Designing a nanobody against a TraR/DksA family regulator

The target, a TraR/DksA family transcriptional regulator from Actinomycetes: MAAPPPGAGPGIEPGVGPPLESEVPLGAELAARRDDAVAAVDAGERDFGRLVEAARSVSTDDEHDPEGVGLAVERALVVAALERARERVARLDDALARLADGTYGRCDTCGGQIGADRLRALPATTTCIGCASAMGRRSLGG

The starting binder, a nanobody (VHH): DVQLQASGGGSVQAGGSLRLSCVASQNILSIVFMGWYRQVPGSQRERVALIAYTIIRYAGSVEGRFTISRDNAKNSIYLQMNNLKPEDSAVYYCRALSNGSYWGQGTQVTVSS

Structure prediction before any mutation:
Amino acid sequence: MAAPPPGAGPGIEPGVGPPLESEVPLGAELAARRDDAVAAVDAGERDFGRLVEAARSVSTDDEHDPEGVGLAVERALVVAALERARERVARLDDALARLADGTYGRCDTCGGQIGADRLRALPATTTCIGCASAMGRRSLGG
Amino acid sequence: DVQLQASGGGSVQAGGSLRLSCVASQNILSIVFMGWYRQVPGSQRERVALIAYTIIRYAGSVEGRFTISRDNAKNSIYLQMNNLKPEDSAVYYCRALSNGSYWGQGTQVTVSS
Repeated sequence: MAAPPPGAGPGIEPGVGPPLESEVPLGAELAARRDDAVAAVDAGERDFGRLVEAARSVSTDDEHDPEGVGLAVERALVVAALERARERVARLDDALARLADGTYGRCDTCGGQIGADRLRALPATTTCIGCASAMGRRSLGG
Repeated sequence: DVQLQASGGGSVQAGGSLRLSCVASQNILSIVFMGWYRQVPGSQRERVALIAYTIIRYAGSVEGRFTISRDNAKNSIYLQMNNLKPEDSAVYYCRALSNGSYWGQGTQVTVSS
């Protein structure tokens, strides 16, 4: 195997061949998970729209209006769920792009391979279990 | 069975521009990604530019000079190649991944200094 040429730039490394045929089942699975995540975004947007319409019938001048307070709490929960769903779509799009450029399954932190069992459980993950564990130890004061 | 028709190759002076087109023979409901690859004789095909849903990626050697775009109504992708360099000379192929991996015929790009 020849040495990589100088100045190849980030993104696609020299010597990486065309995507293998095994990419078809993985691509189909990631696309299906993406469709599910998009459906969750669509549902969250409909839920948010319903809460906006409900808020139009609630007086904002009455601090004794429990319906307005309940709608505000429900709105916050819907917004959080919607943001999580949008983040999931973005991660799945990135995973599909990584599959397309041959870097799917490579850890962003150490450059090593992400284990097959971990990818099965977390198809859009970008970190191997060792690097993810190291980050968890830091958050525990580490 | 998806057929891909690539076109737009040719000869150009360094610094010039070319636009490649690739048309898919069917609606792209199940296409996971599409992209452009290139190959110099004796080497493996290398990835140039890819579209996967909302994500676009480029090889570092072409970023800032090449632009991939997609027209879903025409089942087509395009590669706008600006500020071409002699090292961009290659046969360019389009690819689609769906229920299988499909390749278009190559189109030659030749950049003379």

The site lies mainly on two helical stretches of the target, E23 to R34 and D93 to D101, which mix small and hydrophobic side chains with charged ones. Numbering runs sequentially along each chain rather than following an antibody scheme, and every substitution is in the binder. All structures and binding effects here are computed, not measured. Each variant is compared with the reference, the best design so far, which is initially the starting binder.

1. Problem: What does Y53->E in CDR2 do? Solution: Predicted affinity is lower. In the reference, Y53 rests against target R34 and L96, whereas the variant has no reliable binding pose. Glutamate could in principle pair with the arginine, but that apparently does not make up for the ring's broad packing surface.

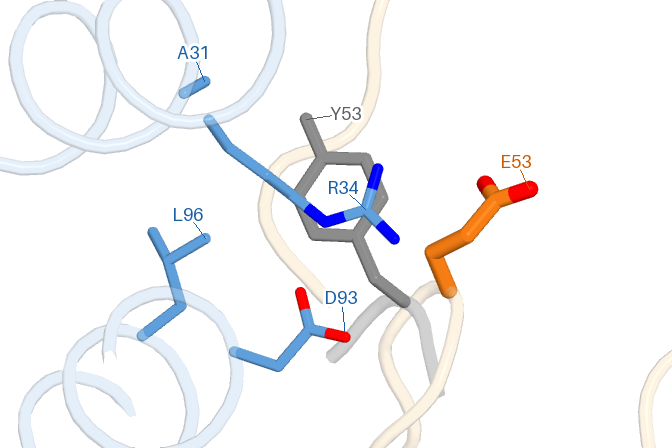
Y53->E near target A31, R34, D93 and L96, with the old side chain gray, the new one orange and target residues blue. These views use one predicted model apiece and draw its polar contacts as dashes; the text follows the consensus of the predictions, so the two can differ.

2. Problem: How does G100->L in CDR3 affect the complex? Solution: It is predicted to destabilize it. The glycine only grazes target V24, and with leucine the binder cannot be placed with confidence. The loop may need glycine's small size or backbone freedom.

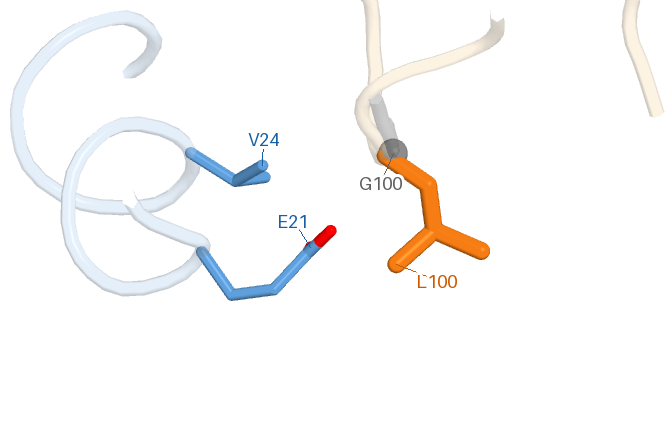
G100->L near target E21 and V24.

3. Problem: What follows from Y53->I in CDR2? Solution: Computed binding goes down, and no dependable pose emerges. Isoleucine is hydrophobic, but its short, branched shape probably cannot span target R34 and L96 as the flat tyrosine does.

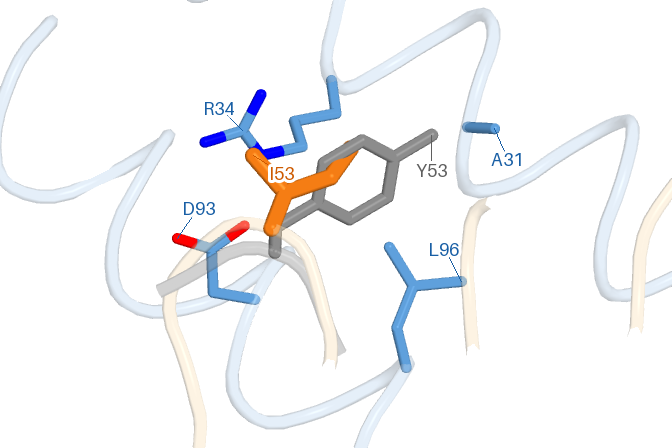
Y53->I near target A31, R34, D93 and L96.

4. Problem: What is the effect of A52->V in CDR2? Solution: Predicted affinity increases. Valine keeps alanine's contacts with target L96 and A97 and plausibly fills the space over them better. The gain comes despite a shift in pose that costs the binder's T54 its hydrogen bond to target D93, R57 its packing on target A97, and L97 its packing on target E23. This variant becomes the reference.

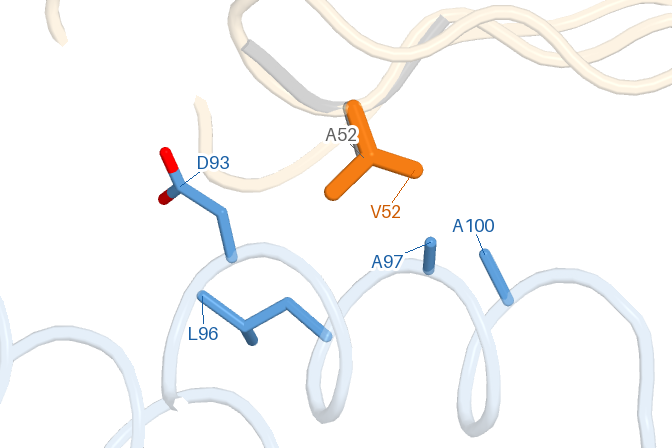
A52->V near target D93, L96, A97 and A100.

5. Problem: How does N99->Y in CDR3 fare? Solution: It brings a predicted loss. The asparagine makes only glancing contact with target V24, and the tyrosine variant has no trustworthy pose. So slight a contact does not explain the result.

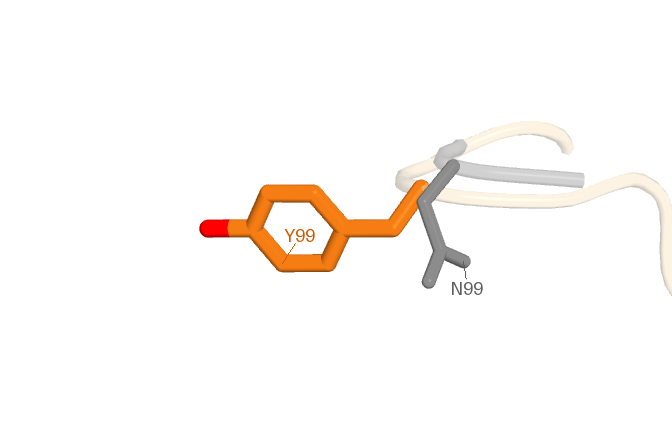
The binder's N99->Y, with no target residue close enough to draw.

6. Problem: What happens with V52->I in CDR2? Solution: Predicted affinity decreases. Valine sits against target L96 and A97, and one more carbon leaves the pose uncertain. Since valine outperforms both alanine and isoleucine, the space here seems to fit a narrow range of sizes.

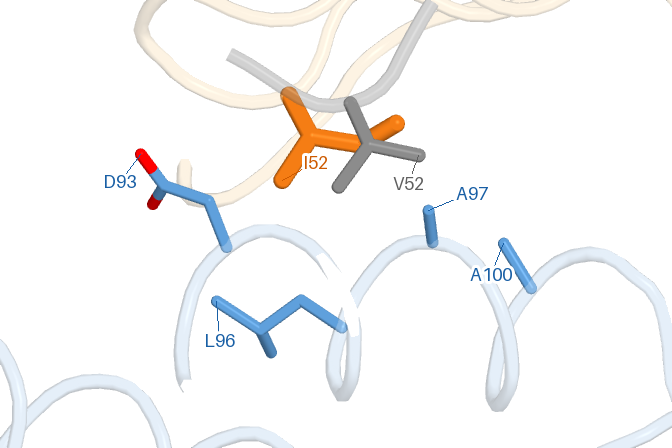
V52->I near target D93, L96, A97 and A100.

7. Problem: What do V32->I in CDR1 and L97->F in CDR3 do together? Solution: The pair is predicted to stabilize the complex. I32 retains valine's packing on target A31 and L96, while F97 keeps target V24 and also reaches G27, where the absence of a side chain can let a ring lie close to the helix. As the pose shifts, the binder's Y53 meets target D93, and R95 loses its salt bridge to target E23. Neither substitution can take the credit alone, and both enter the reference.

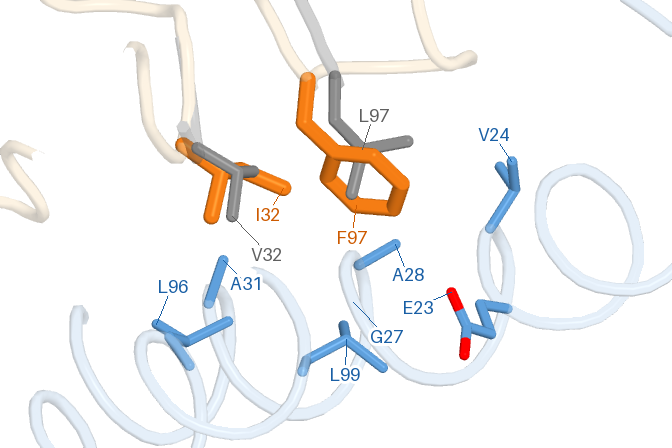
V32->I and L97->F near target E23, V24, G27, A31, L96 and L99.

8. Problem: How does I55->S in CDR2 change binding? Solution: Predicted affinity is much higher. Isoleucine presses against target D93 and D94, a poor setting for a hydrophobic group, whereas serine just brushes D93. Removing that bulk probably lets the binder settle better: V52 takes over from Y53 in packing on target D93, and R95 regains its salt bridge to target E23. The reference now carries S55.

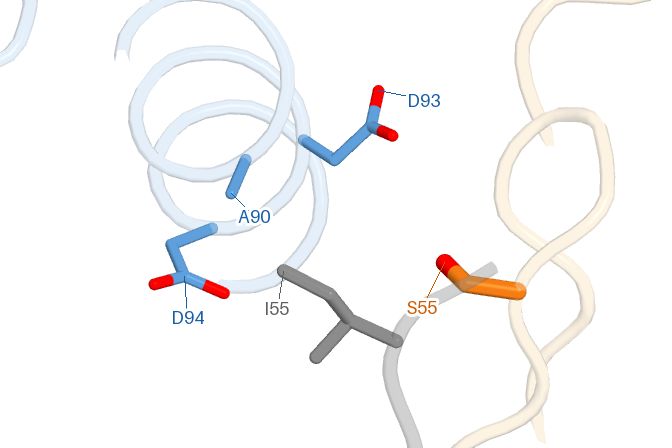
I55->S near target A90, D93 and D94.

9. Problem: What is the result of Y53->H in CDR2? Solution: Computed binding goes down sharply. In a shifted pose, histidine still touches target R34 but loses tyrosine's contact with target L96. A smaller, more polar ring seems unable to cover both.

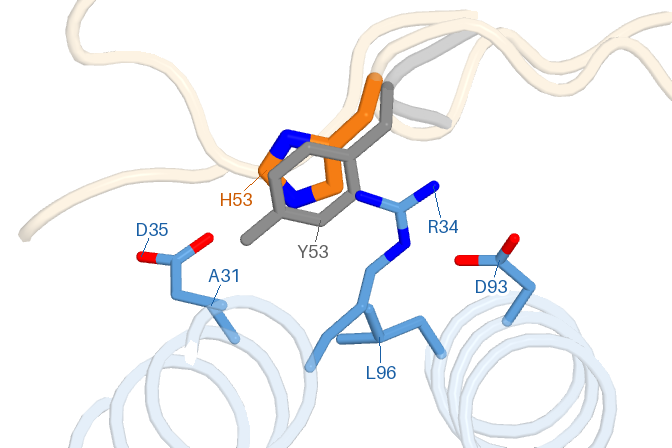
Y53->H near target A31, R34, D35, D93 and L96.

10. Problem: What does G100->V in CDR3 do? Solution: It causes a large predicted loss. Glycine's faint contact with target V24 gives way to a complex with no reliable pose. As with leucine, crowding or restricted backbone angles are more likely causes than a lost contact.

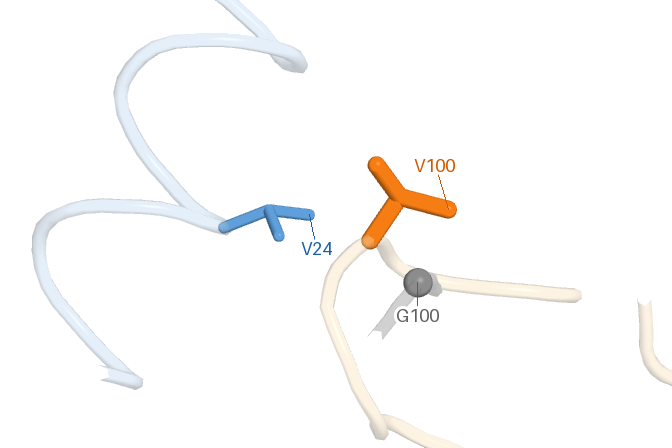
G100->V near target V24.

11. Problem: How does the complex respond to F97->E in CDR3? Solution: Predicted affinity decreases greatly. In the reference, the ring lies across target E23, V24, G27 and L99, but glutamate finds no stable partner, probably because this patch is largely nonpolar and already has an acid at its edge. The binder shifts, so that I32 leaves target A31 and L96, and Y37 loses its hydrogen bond to the backbone of target A100. New CDR2 contacts with target D93 and D101 do not compensate.

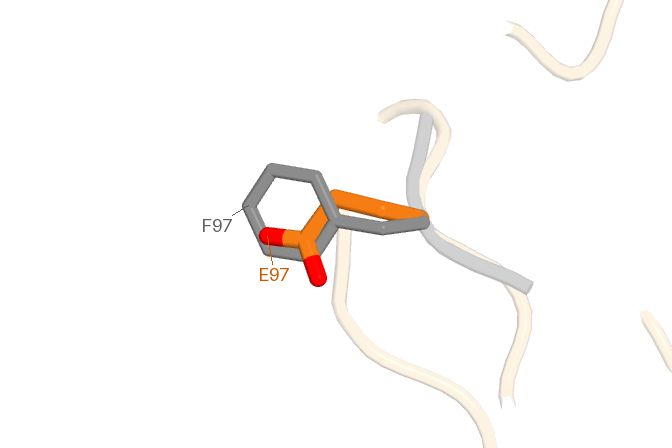
The binder's F97->E, with no target residue close enough to draw.

12. Problem: What comes of combining Y53->F and R57->N in CDR2? Solution: Predicted affinity is far lower. Y53 contacts target R34 and L96, while R57 forms a salt bridge with target D94 and packs on A97. The variant adopts a different pose, with F53 on target G44, D47 and A81, and N57 on target L77. Losing the positive charge, the tyrosine hydroxyl or both could be responsible.

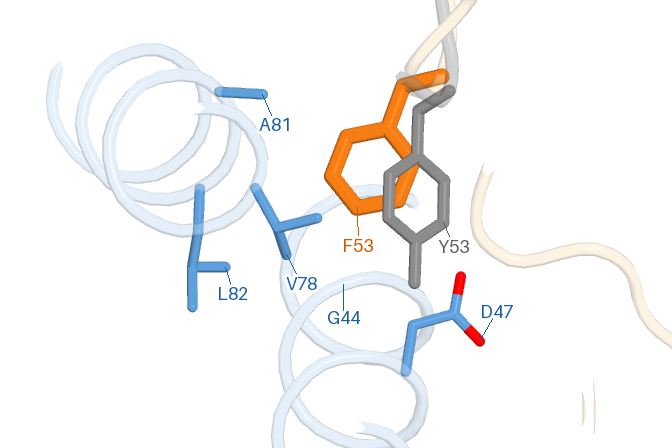
Y53->F near target G44, D47, V78, A81 and L82.

13. Problem: How do F33->I in CDR1 and R57->F in CDR2 fare together? Solution: They are predicted to destabilize the complex severely, and no convincing pose remains. The variant gives up the ring that covers target A100 and the arginine that pairs with target D94. Phenylalanine cannot form that salt bridge, though its share of the loss is unknown.

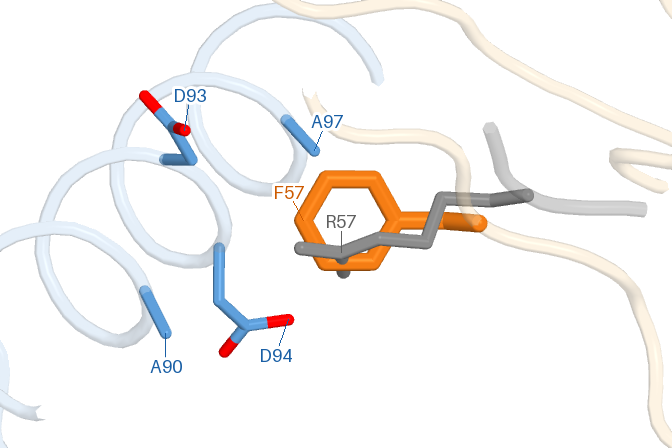
R57->F near target A90, D93, D94 and A97.

14. Problem: What is the joint effect of S55->A in CDR2 and F97->H in CDR3? Solution: Computed binding drops steeply. Alanine packs on target D93, which serine only skims, but histidine keeps none of the phenylalanine's contacts. The binder's I32 and Y37 lose the same contacts as with F97->E. That resemblance points to position 97, although the two substitutions are not tested separately.

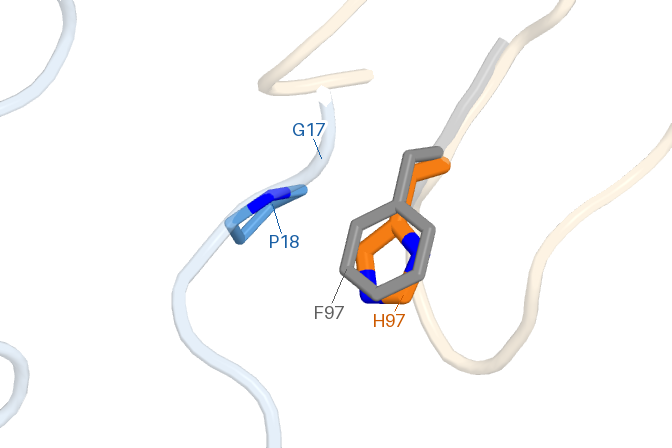
F97->H near target G17 and P18.

15. Problem: What does L50->K in CDR2 do? Solution: The predicted loss is large. Leucine covers target A97 and A100, and the lysine variant cannot be docked with confidence. Although target D101 is nearby, burying a charge against these alanines is probably too costly.

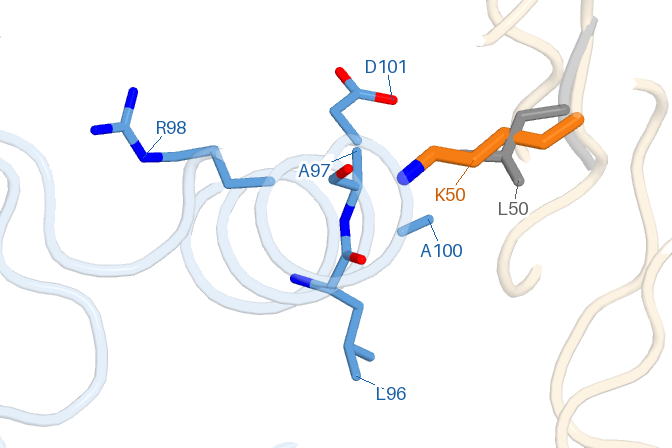
L50->K near target L96, A97, R98, A100 and D101.

16. Problem: What happens when I32->Q and F33->Y are combined in CDR1? Solution: Predicted affinity is much lower, and the pose changes. Tyrosine keeps the contact with target A100 and adds L96, but glutamine fails to replace isoleucine's packing on target A31 and L96. Greater polarity may suit this hydrophobic surface poorly, though neither substitution is isolated.

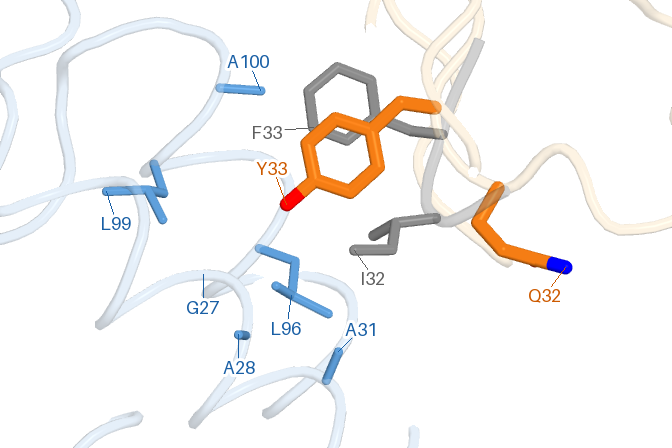
I32->Q and F33->Y near target G27, A28, A31, L96, L99 and A100.

17. Problem: How does S98->E in CDR3 affect binding? Solution: Predicted affinity decreases. Serine lightly touches target V24, and glutamate makes no consistent contact. Repulsion from acidic target residues is possible, but the contacts do not establish a cause.

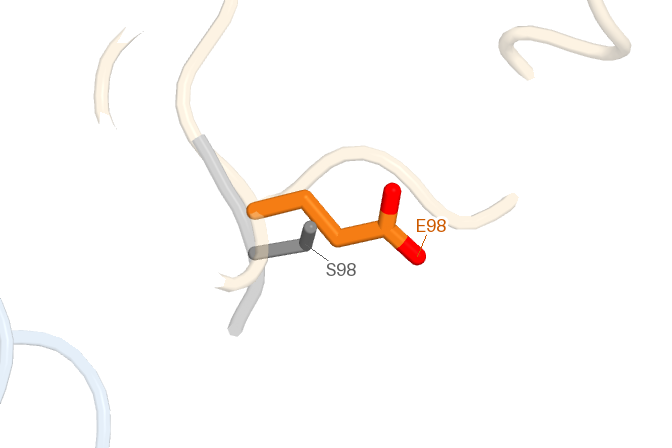
The binder's S98->E, with no target residue close enough to draw.

The best design is variant 8, which carries V32->I, A52->V, I55->S and L97->F. Its predicted affinity is much higher than that of the starting binder, and its interface is modelled with confidence.

Its sequence: DVQLQASGGGSVQAGGSLRLSCVASQNILSIIFMGWYRQVPGSQRERVALIVYTSIRYAGSVEGRFTISRDNAKNSIYLQMNNLKPEDSAVYYCRAFSNGSYWGQGTQVTVSS

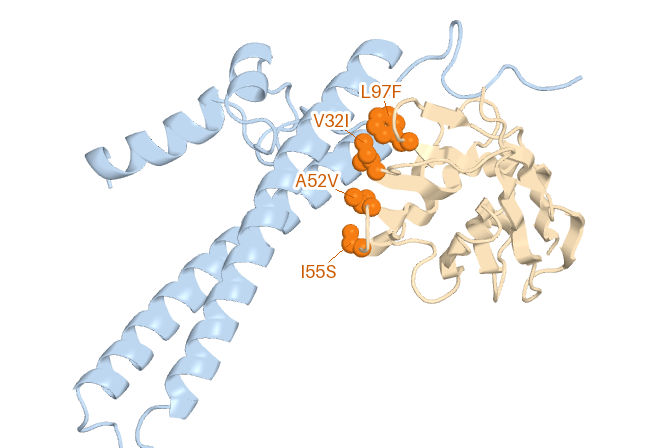
The whole final complex, with the target pale blue, the binder pale orange and side chains that differ from the start as orange spheres.

For this target, the predictions favor a closely fitted hydrophobic center. The binder's I32 covers target A31 and L96, while F33 and L50 cover target A100. Valine is the best size tried at position 52, against target D93, L96 and A97. Large aromatic side chains are favored on either side: Y53 across target R34 and L96, and F97 across target E23, V24, G27 and L99.

Around this center, the modelled complex pairs binder arginines with target acids: R47 with D101, R57 with D94 and R95 with E23. The framework's Y37 adds a hydrogen bond to the backbone of target A100. At position 55, beside target D93 and D94, small, polar serine is strongly favored over isoleucine.

The predictions argue against charges at binder positions 50 and 97, smaller or nonaromatic replacements for Y53, and anything larger than valine at 52. They also favor keeping S98, N99 and G100 in CDR3, where every larger side chain tried lowers predicted affinity even though the original residues scarcely meet the target.